# Fitting a minibinder to a pentapeptide repeat protein

The surface covered by this 73-residue minibinder is a patch of short strands and loops toward the N-terminus of its target, a pentapeptide repeat-containing protein from Pseudonocardiaceae. Nothing here was made or assayed; all structures and binding effects are computed.

Target sequence: MTEVVNTGSTFEECTFGNVKFNASRHASAAFINCTFKRCNLFDTEFEGCKLVGSVFSECTTRPMRVRGGDWSFAVLSGLDLRNCVFRDVRMRETDLTAADCEKAEFLNVDMASAQLDRIRLVGADLRGSDISALNPLNAEVKGAIIGVEQAMTIAQSLGFTVR

Starting binder: MTDDEAAQQALDILNEIAAQYTPDPDDDDDISVAKPRIEVTDDNEKFSVSLEAYFSPDLGRWVITSSKVKKLS

Predicted starting complex, target first:
Amino acid sequence: MTEVVNTGSTFEECTFGNVKFNASRHASAAFINCTFKRCNLFDTEFEGCKLVGSVFSECTTRPMRVRGGDWSFAVLSGLDLRNCVFRDVRMRETDLTAADCEKAEFLNVDMASAQLDRIRLVGADLRGSDISALNPLNAEVKGAIIGVEQAMTIAQSLGFTVR
Amino acid sequence: MTDDEAAQQALDILNEIAAQYTPDPDDDDDISVAKPRIEVTDDNEKFSVSLEAYFSPDLGRWVITSSKVKKLS
């Protein structure tokens, strides 16, 4: 069984239409301002990768696993991200509008200023992540796992003063 | 490493990581064009290869139309 491994490549402003990335592994690679349209990312792994400004539409993304790197400004809106894993990754200003993240893991993820409207986080694990952009009144958060510090952040976002 | 060797190595990497493309004949914007910049290494030297490439459905692989090789210091 041959494993596809991408180490250290950089793709800038590329368009990948109907490309099969399934089961590939990417380490310290970059996909800057790329477009992934109808790509198969099933069982794809990104480690220490930059996907800054890249747009994903109509892609197959579960499961997809992300560890480290920078996904700032990426557009993942409307994607089926159920059971996906994001760990130790920068996702500032990432667009996750209306994404289905049921039972996904966002562990130690910087999601400052992310677009999280209508995100589905049912049963998701959010511990250690910056969820200051999350409005729980405009998201599905039933069963989501958060820590105490995040609970205080949620209370503040709802207008409480925490002392 | 010659420029041609670096470009071929970069093309081999591109075909390995984006190995298959299945065109959808009903999708007018289903053309894939890539301008990858791929780092390749020869011994203790690094090179940056900028490719212009498209995916050929007939050949089942990416085909370069131009390349530029730059040694990184």

Each mutant is built on, and compared with, the working design, the best so far. At first this is the starting binder, which the model cannot place reliably on the target.

## The loop after the helix

The first mutant pairs Tyr21→Ser, in the binder's loop, with Ile38→Asn, in its first strand, and is predicted to bind worse. Both edits trade a bulky side chain for a small polar one, but neither design docks reliably, so contacts offer no explanation.

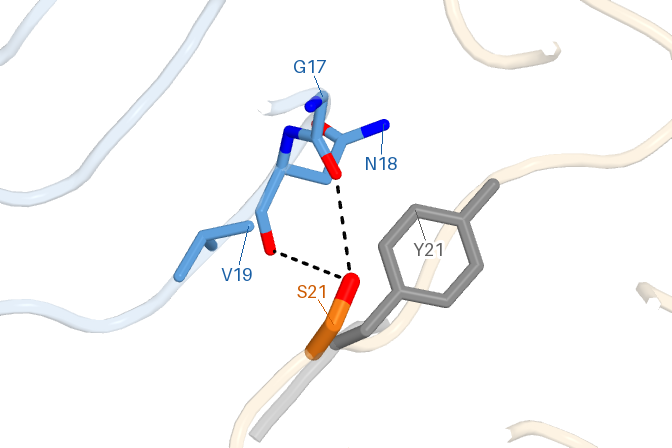
Tyr21→Ser beside target Gly17, Asn18 and Val19, with the old side chain gray, the new one orange and the target's residues blue. Each close-up shows one of several predicted models, with close polar atoms joined by dashes; the text goes by what most predictions agree on, which may be fewer bonds.

The loop edits Gln20→Phe and Pro36→Asn are predicted to weaken binding. The placement stays uncertain, and so does the cause.

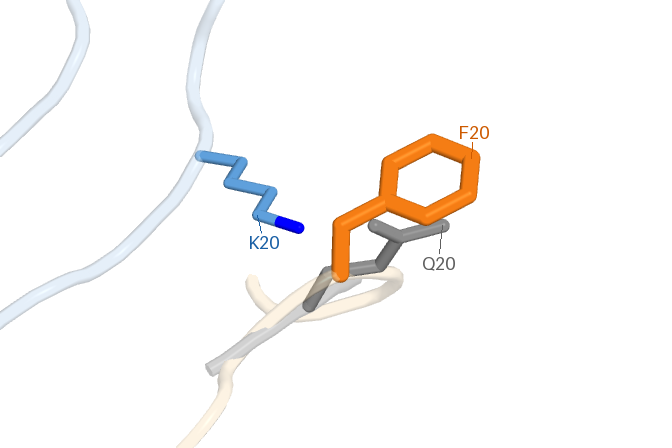
Gln20→Phe near target Lys20.

With Tyr21→Arg and Ile31→Asp, both in the loop, the mutant is superior by the score and becomes the working design. A defined complex appears, in which Arg21 hydrogen-bonds to the backbone of target Gly17 and lies against target Asn18 and Val19. Arginine suits such a site, offering a long stem for packing and a tip that donates hydrogen bonds. Asp31 has no lasting partner, though its contribution cannot be separated from that of Arg21.

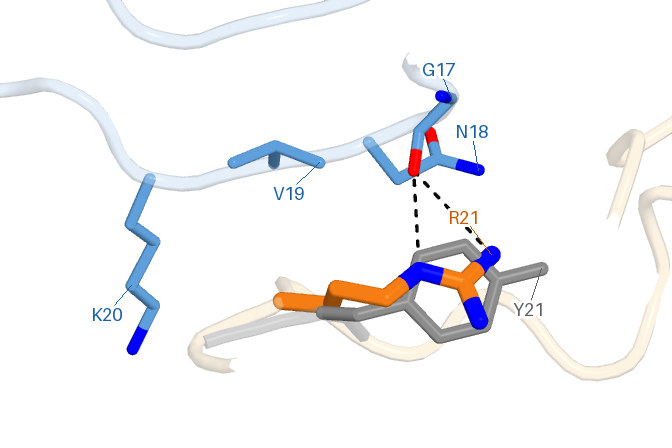
Tyr21→Arg with target Gly17, Asn18, Val19 and Lys20.

## The helix face and the acidic stretch

Ile17→Met in the helix and Asp30→Gln in the loop are predicted to weaken binding greatly. Ile17 rests on target Asn6 and Phe11, and Asp30 hydrogen-bonds to target Asn18, whereas the mutant has no dependable placement. Either the more flexible methionine or the lost charge could be responsible.

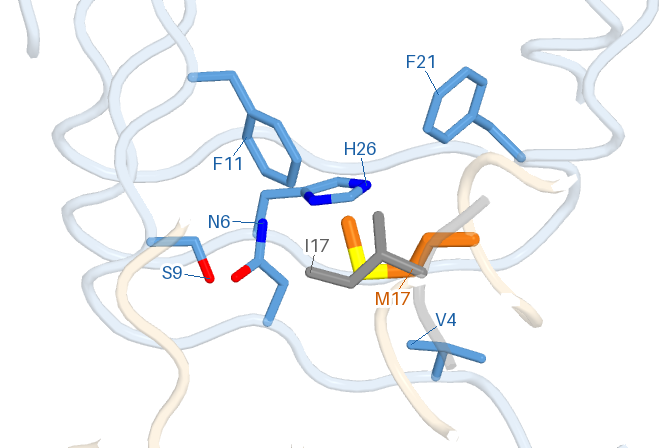
Ile17→Met among target Val4, Asn6, Phe11 and Phe21.

The mutant carrying Ala18→Val in the helix and Asp31→Glu in the loop is predicted to bind worse. Alanine touches target Phe16, and valine reaches target Val19 and Phe21 as well. Glu31 only grazes target Thr15, while binder Asp27 loses its hydrogen bond to target Asn18. Wider hydrophobic contact does not guarantee a better design.

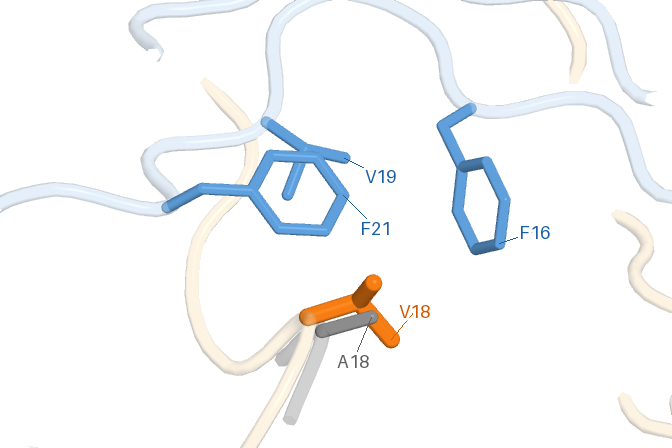
Ala18→Val facing target Phe16, Val19 and Phe21.

Asp29→Gln with Asp31→Leu gives a mutant that is inferior by the score. In the working design, Asp29 holds target Lys37 through a salt bridge and a backbone hydrogen bond, while neither new residue keeps hold of the target. Removing negative charge from a loop beside a lysine plausibly explains the decline.

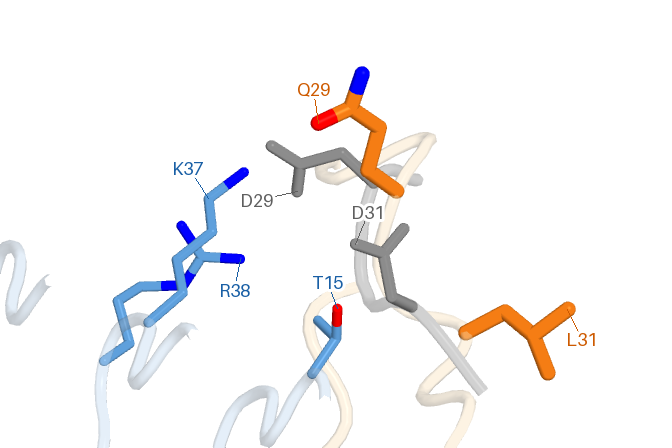
Asp29→Gln and Asp31→Leu near target Thr15, Lys37 and Arg38.

Predicted binding is much weaker after Leu14→Asn in the helix and Val33→Tyr in the loop. The original residues merely brush target Phe11 and Thr15, respectively, yet the mutant no longer docks convincingly. Such light contacts do not explain the loss, although asparagine, a poor helix former, may unsettle the binder itself.

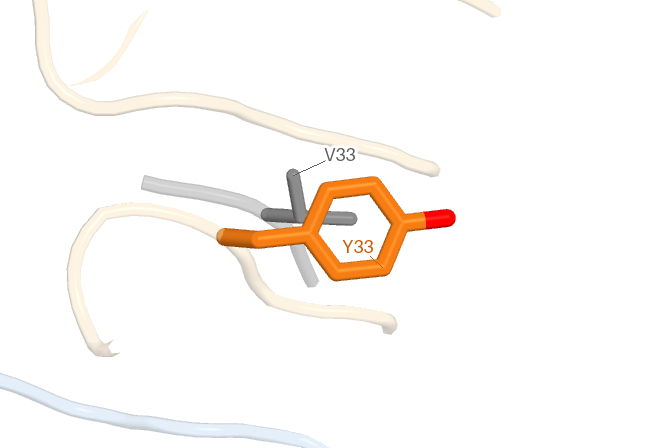
Val33→Tyr laid onto the earlier design's pose, with no target residue close enough to draw.

## The first strand and its neighbors

Arg37→Lys and Glu39→His, both in the binder's first strand, are predicted to strengthen binding greatly, and this mutant becomes the working design. Previously, Arg37 paired its backbone with target Thr10 and formed a salt bridge with target Glu12, while Glu39 had no steady partner.

Now the pairing shifts by two residues. Binder Lys37 pairs with the backbone of target Glu12, lies along Glu12 and Glu13, and forms a salt bridge with the latter. His39 takes over the pairing and packing at target Thr10 and hydrogen-bonds to Glu12. In the loop, Asp31 gains salt bridges to target Lys37 and Arg38, though Asp27 releases target Asn18. Removing a glutamate from beside an acidic strand may favor the new alignment, but neither edit is tried alone.

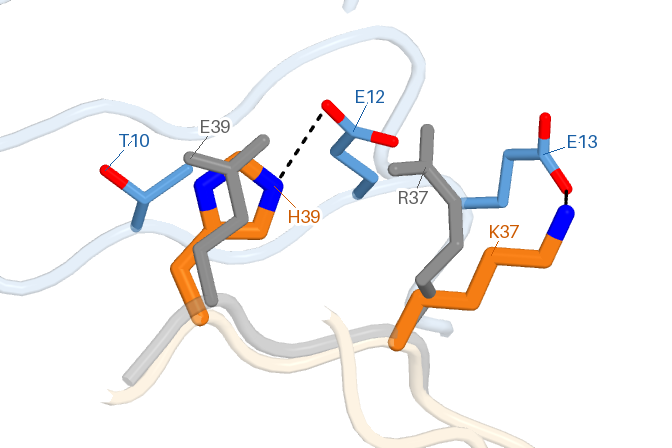
Arg37→Lys and Glu39→His with target Thr10, Glu12 and Glu13, the old binder laid onto the new pose.

Asp24→Asn in the loop and Ile38→Val in the strand are predicted to weaken binding. Asn24 skims target Asn18 and Arg38, where aspartate had no stable contact, and valine still meets target Phe11. However, Asp31 loses its salt bridge to target Lys37, and His39 its hydrogen bond to target Glu12. The shorter valine may seat the strand less well, or the loop may miss its charge.

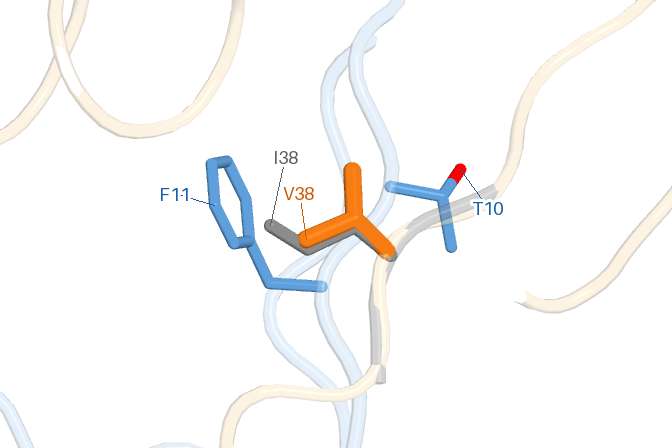
Ile38→Val beside target Thr10 and Phe11.

Combining Gln20→Lys in the loop with Ser56→Asp in the second strand leaves predicted binding about the same, and the working design stands. Position 20 keeps its backbone pairing with target Lys20 and adds a hydrogen bond to the backbone of target Thr2. Position 56 makes no sustained contact in either form.

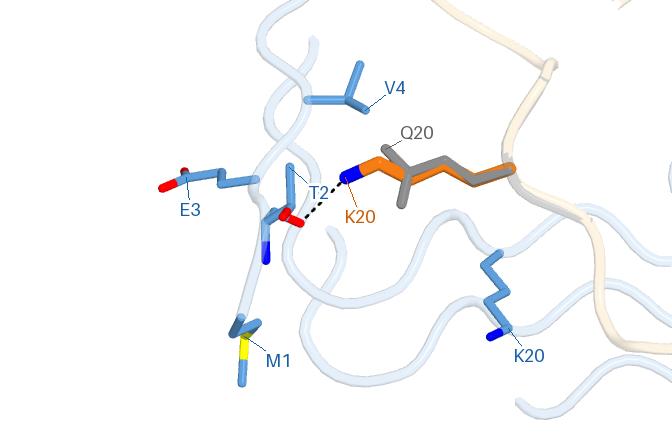
Gln20→Lys near target Met1, Thr2, Val4 and Lys20.

The loop mutant with Arg21→Phe and Pro36→Ile is predicted to bind far worse. Phenylalanine lies against target Gly17 and Asn18, but cannot supply arginine's hydrogen bond to the Gly17 backbone and gives up contact with target Val19. Isoleucine touches target Phe11 in addition to Cys14, proline's partner. Binder Thr22 and Asp27 also gain contacts, with target Lys20 and Arg38 respectively. The missing donor is a plausible cause, as is the added bulk at 36.

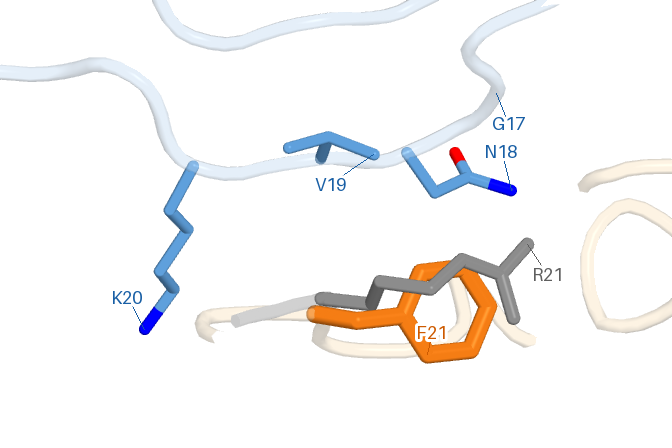
Arg21→Phe with target Gly17, Asn18, Val19 and Lys20.

Glu16→Ile in the helix, together with His39→Tyr in the strand, is far inferior by the score. Glu16 only brushes target Val4 and Val5, whereas His39 engages both Thr10 and Glu12 of the target. The mutant has no reliable placement, perhaps because the larger ring cannot reproduce histidine's fit.

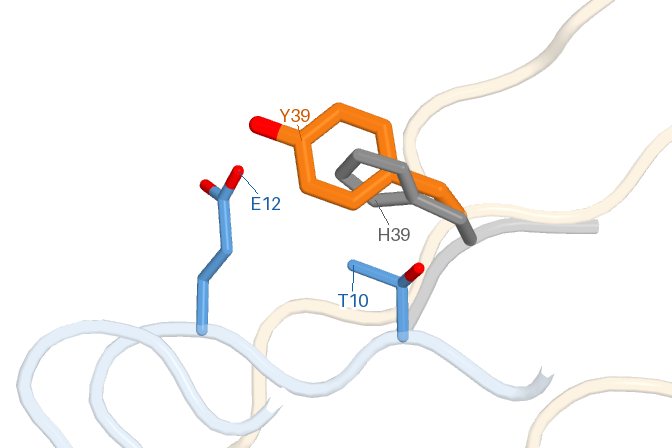
His39→Tyr laid onto the earlier design's pose, beside target Thr10 and Glu12.

A large loss of predicted binding follows Thr22→Asn in the loop and Lys37→Phe in the strand. The complex becomes uncertain, so the backbone pairings of Thr22 with target Asn18 and of binder Lys37 with target Glu12 can no longer be traced. Phenylalanine cannot form lysine's salt bridge to target Glu13, which may contribute.

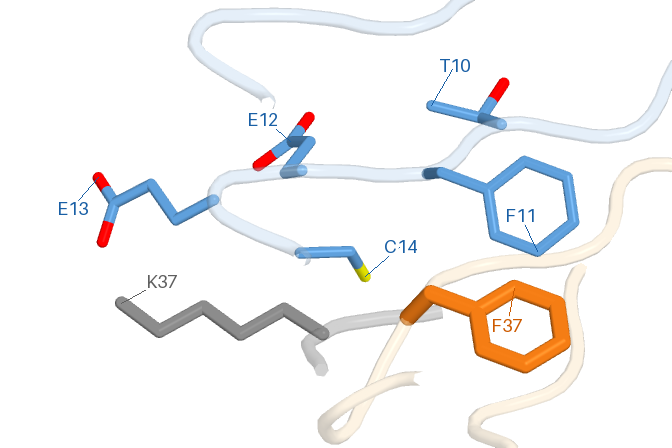
Lys37→Phe along target Thr10, Phe11, Glu12, Glu13 and Cys14.

## The approach to the strand

The mutant with Ala34→Met in the loop and Val63→Glu in the third strand is predicted to bind better and becomes the working design. Alanine scarcely reaches target Thr15, but methionine settles against target Phe16, a natural partner for a flexible, nonpolar chain. Position 63 has no steady target contact before or after, although an indirect effect remains possible.

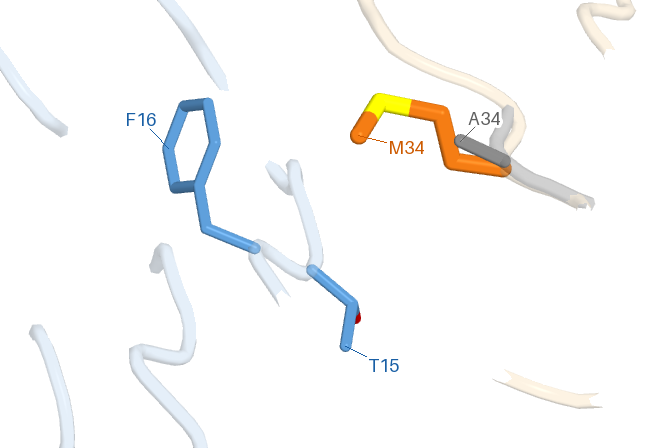
Ala34→Met beside target Thr15 and Phe16.

Pro36→Gln in the loop and Lys37→Leu in the strand are predicted to weaken binding sharply. Glutamine stays on target Cys14 and adds a hydrogen bond to the backbone of target Thr15. Leucine preserves the backbone pairing with target Glu12 but loses the packing and salt bridge at Glu13. Meanwhile, Met34 slips from target Phe16 to Thr15, and Asp24 loses a salt bridge it has acquired with target Arg38. Both mutants lacking a positive charge at 37 fare badly, suggesting that backbone pairing alone is insufficient.

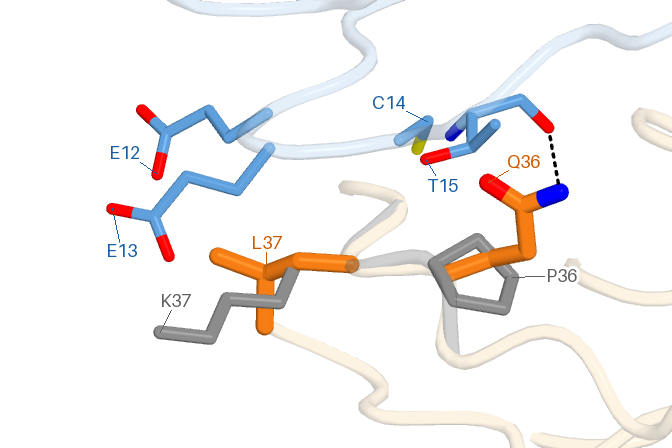
Pro36→Gln and Lys37→Leu along target Glu12, Glu13, Cys14 and Thr15.

## The helix and loop on the aromatic patch

Gln20→Lys with Pro36→Ala, both in the loop, is about level by the score and is not kept. The lysine retains the backbone pairing with target Lys20 and leans on that residue and target Val4. Alanine, like proline, touches target Cys14. Binder Ala18 reaches target Phe21, and Arg21 bonds to the backbone of target Asn18, perhaps offsetting the loss of Thr22's pairing there and of Asp24's salt bridge.

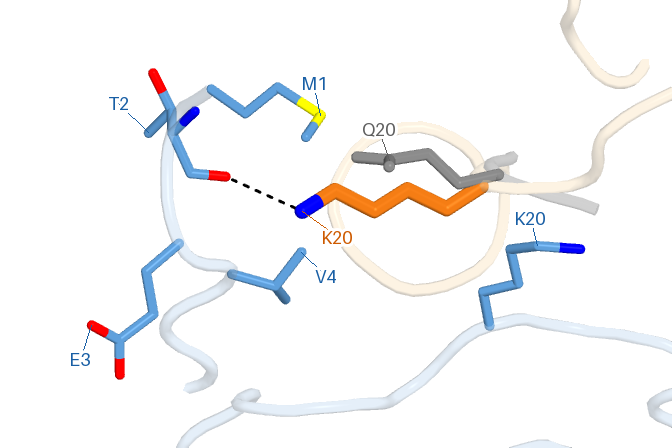
Gln20→Lys beside target Met1, Thr2, Val4 and Lys20.

Ile17→Val in the helix and Pro36→Ala in the loop also leave predicted binding essentially unchanged, and are set aside. Valine keeps isoleucine's contacts with target Asn6 and Phe11 and adds target Phe31, while alanine stays on target Cys14. Thr22 trades its pairing with target Asn18 for a hydrogen bond to target Lys20, and Asp24 again releases target Arg38. A smaller branched side chain seems acceptable at 17.

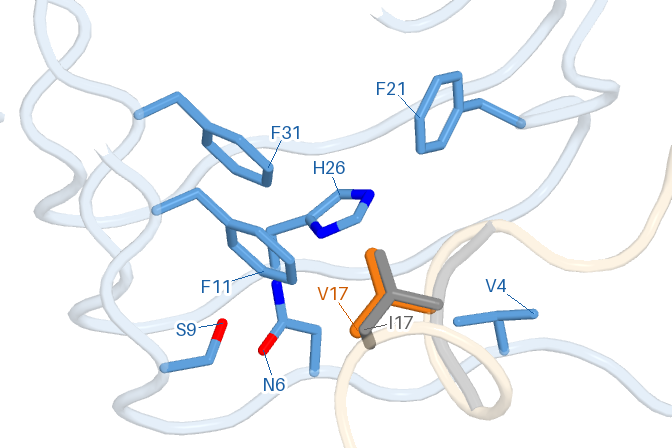
Ile17→Val among target Asn6, Phe11, Phe21 and Phe31.

Ile13→Ala in the helix, joined by Gln20→Lys in the loop, makes little difference to predicted binding, so the working design remains. Alanine still touches target Phe11, and position 20 keeps its backbone pairing. Ile17 spreads onto target Phe16, Phe21 and Phe31. This may compensate as Met34 leaves Phe16, Asp24 loses its salt bridge, and binder Lys37 stops lying against target Glu12.

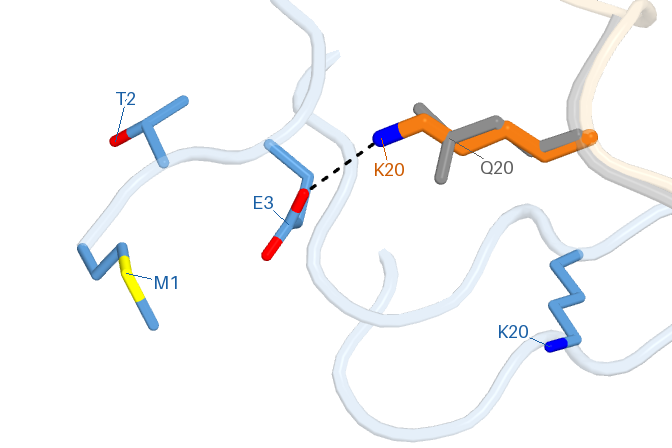
Gln20→Lys near target Met1, Thr2, Glu3 and Lys20.

## The whole interface

The best design carries Tyr21→Arg, Ile31→Asp, Ala34→Met, Arg37→Lys, Glu39→His and Val63→Glu. It is predicted to bind far better than the starting binder, with a confidently modelled interface.

Final binder: MTDDEAAQQALDILNEIAAQRTPDPDDDDDDSVMKPKIHVTDDNEKFSVSLEAYFSPDLGRWEITSSKVKKLS

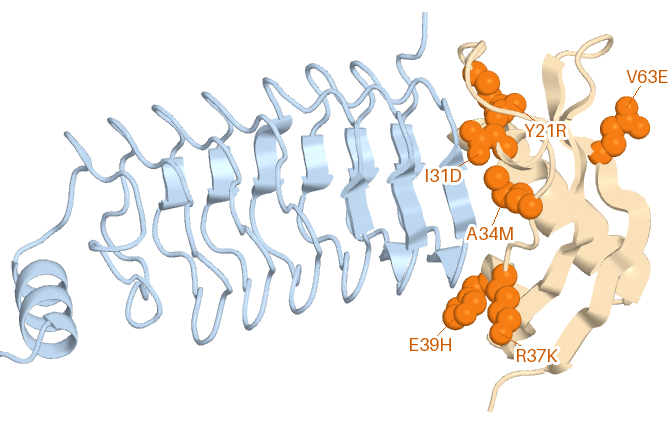
The final complex, with the target pale blue, the binder pale orange and the side chains that differ from the start as orange spheres.

The predictions favor a binder strand paired with target Thr10 and Glu12: histidine at 39, isoleucine at 38 against target Phe11, and lysine at 37 to meet target Glu13. They favor a helix with nonpolar residues on the target's phenylalanines, including a branched side chain at 17 and alanine at 18, with methionine at loop position 34 also reaching target Phe16.

In the loop, the preferred pattern is arginine at 21 to bond to the target backbone, proline or alanine at 36, and aspartates, notably Asp31, facing target Lys37 and Arg38. Position 20 pairs through its backbone and accepts glutamine or lysine.

The changes to avoid, each seen only alongside another edit, are hydrophobic replacements at 21 or 37, tyrosine at 39, larger side chains at 36, and loss of the loop's negative charge.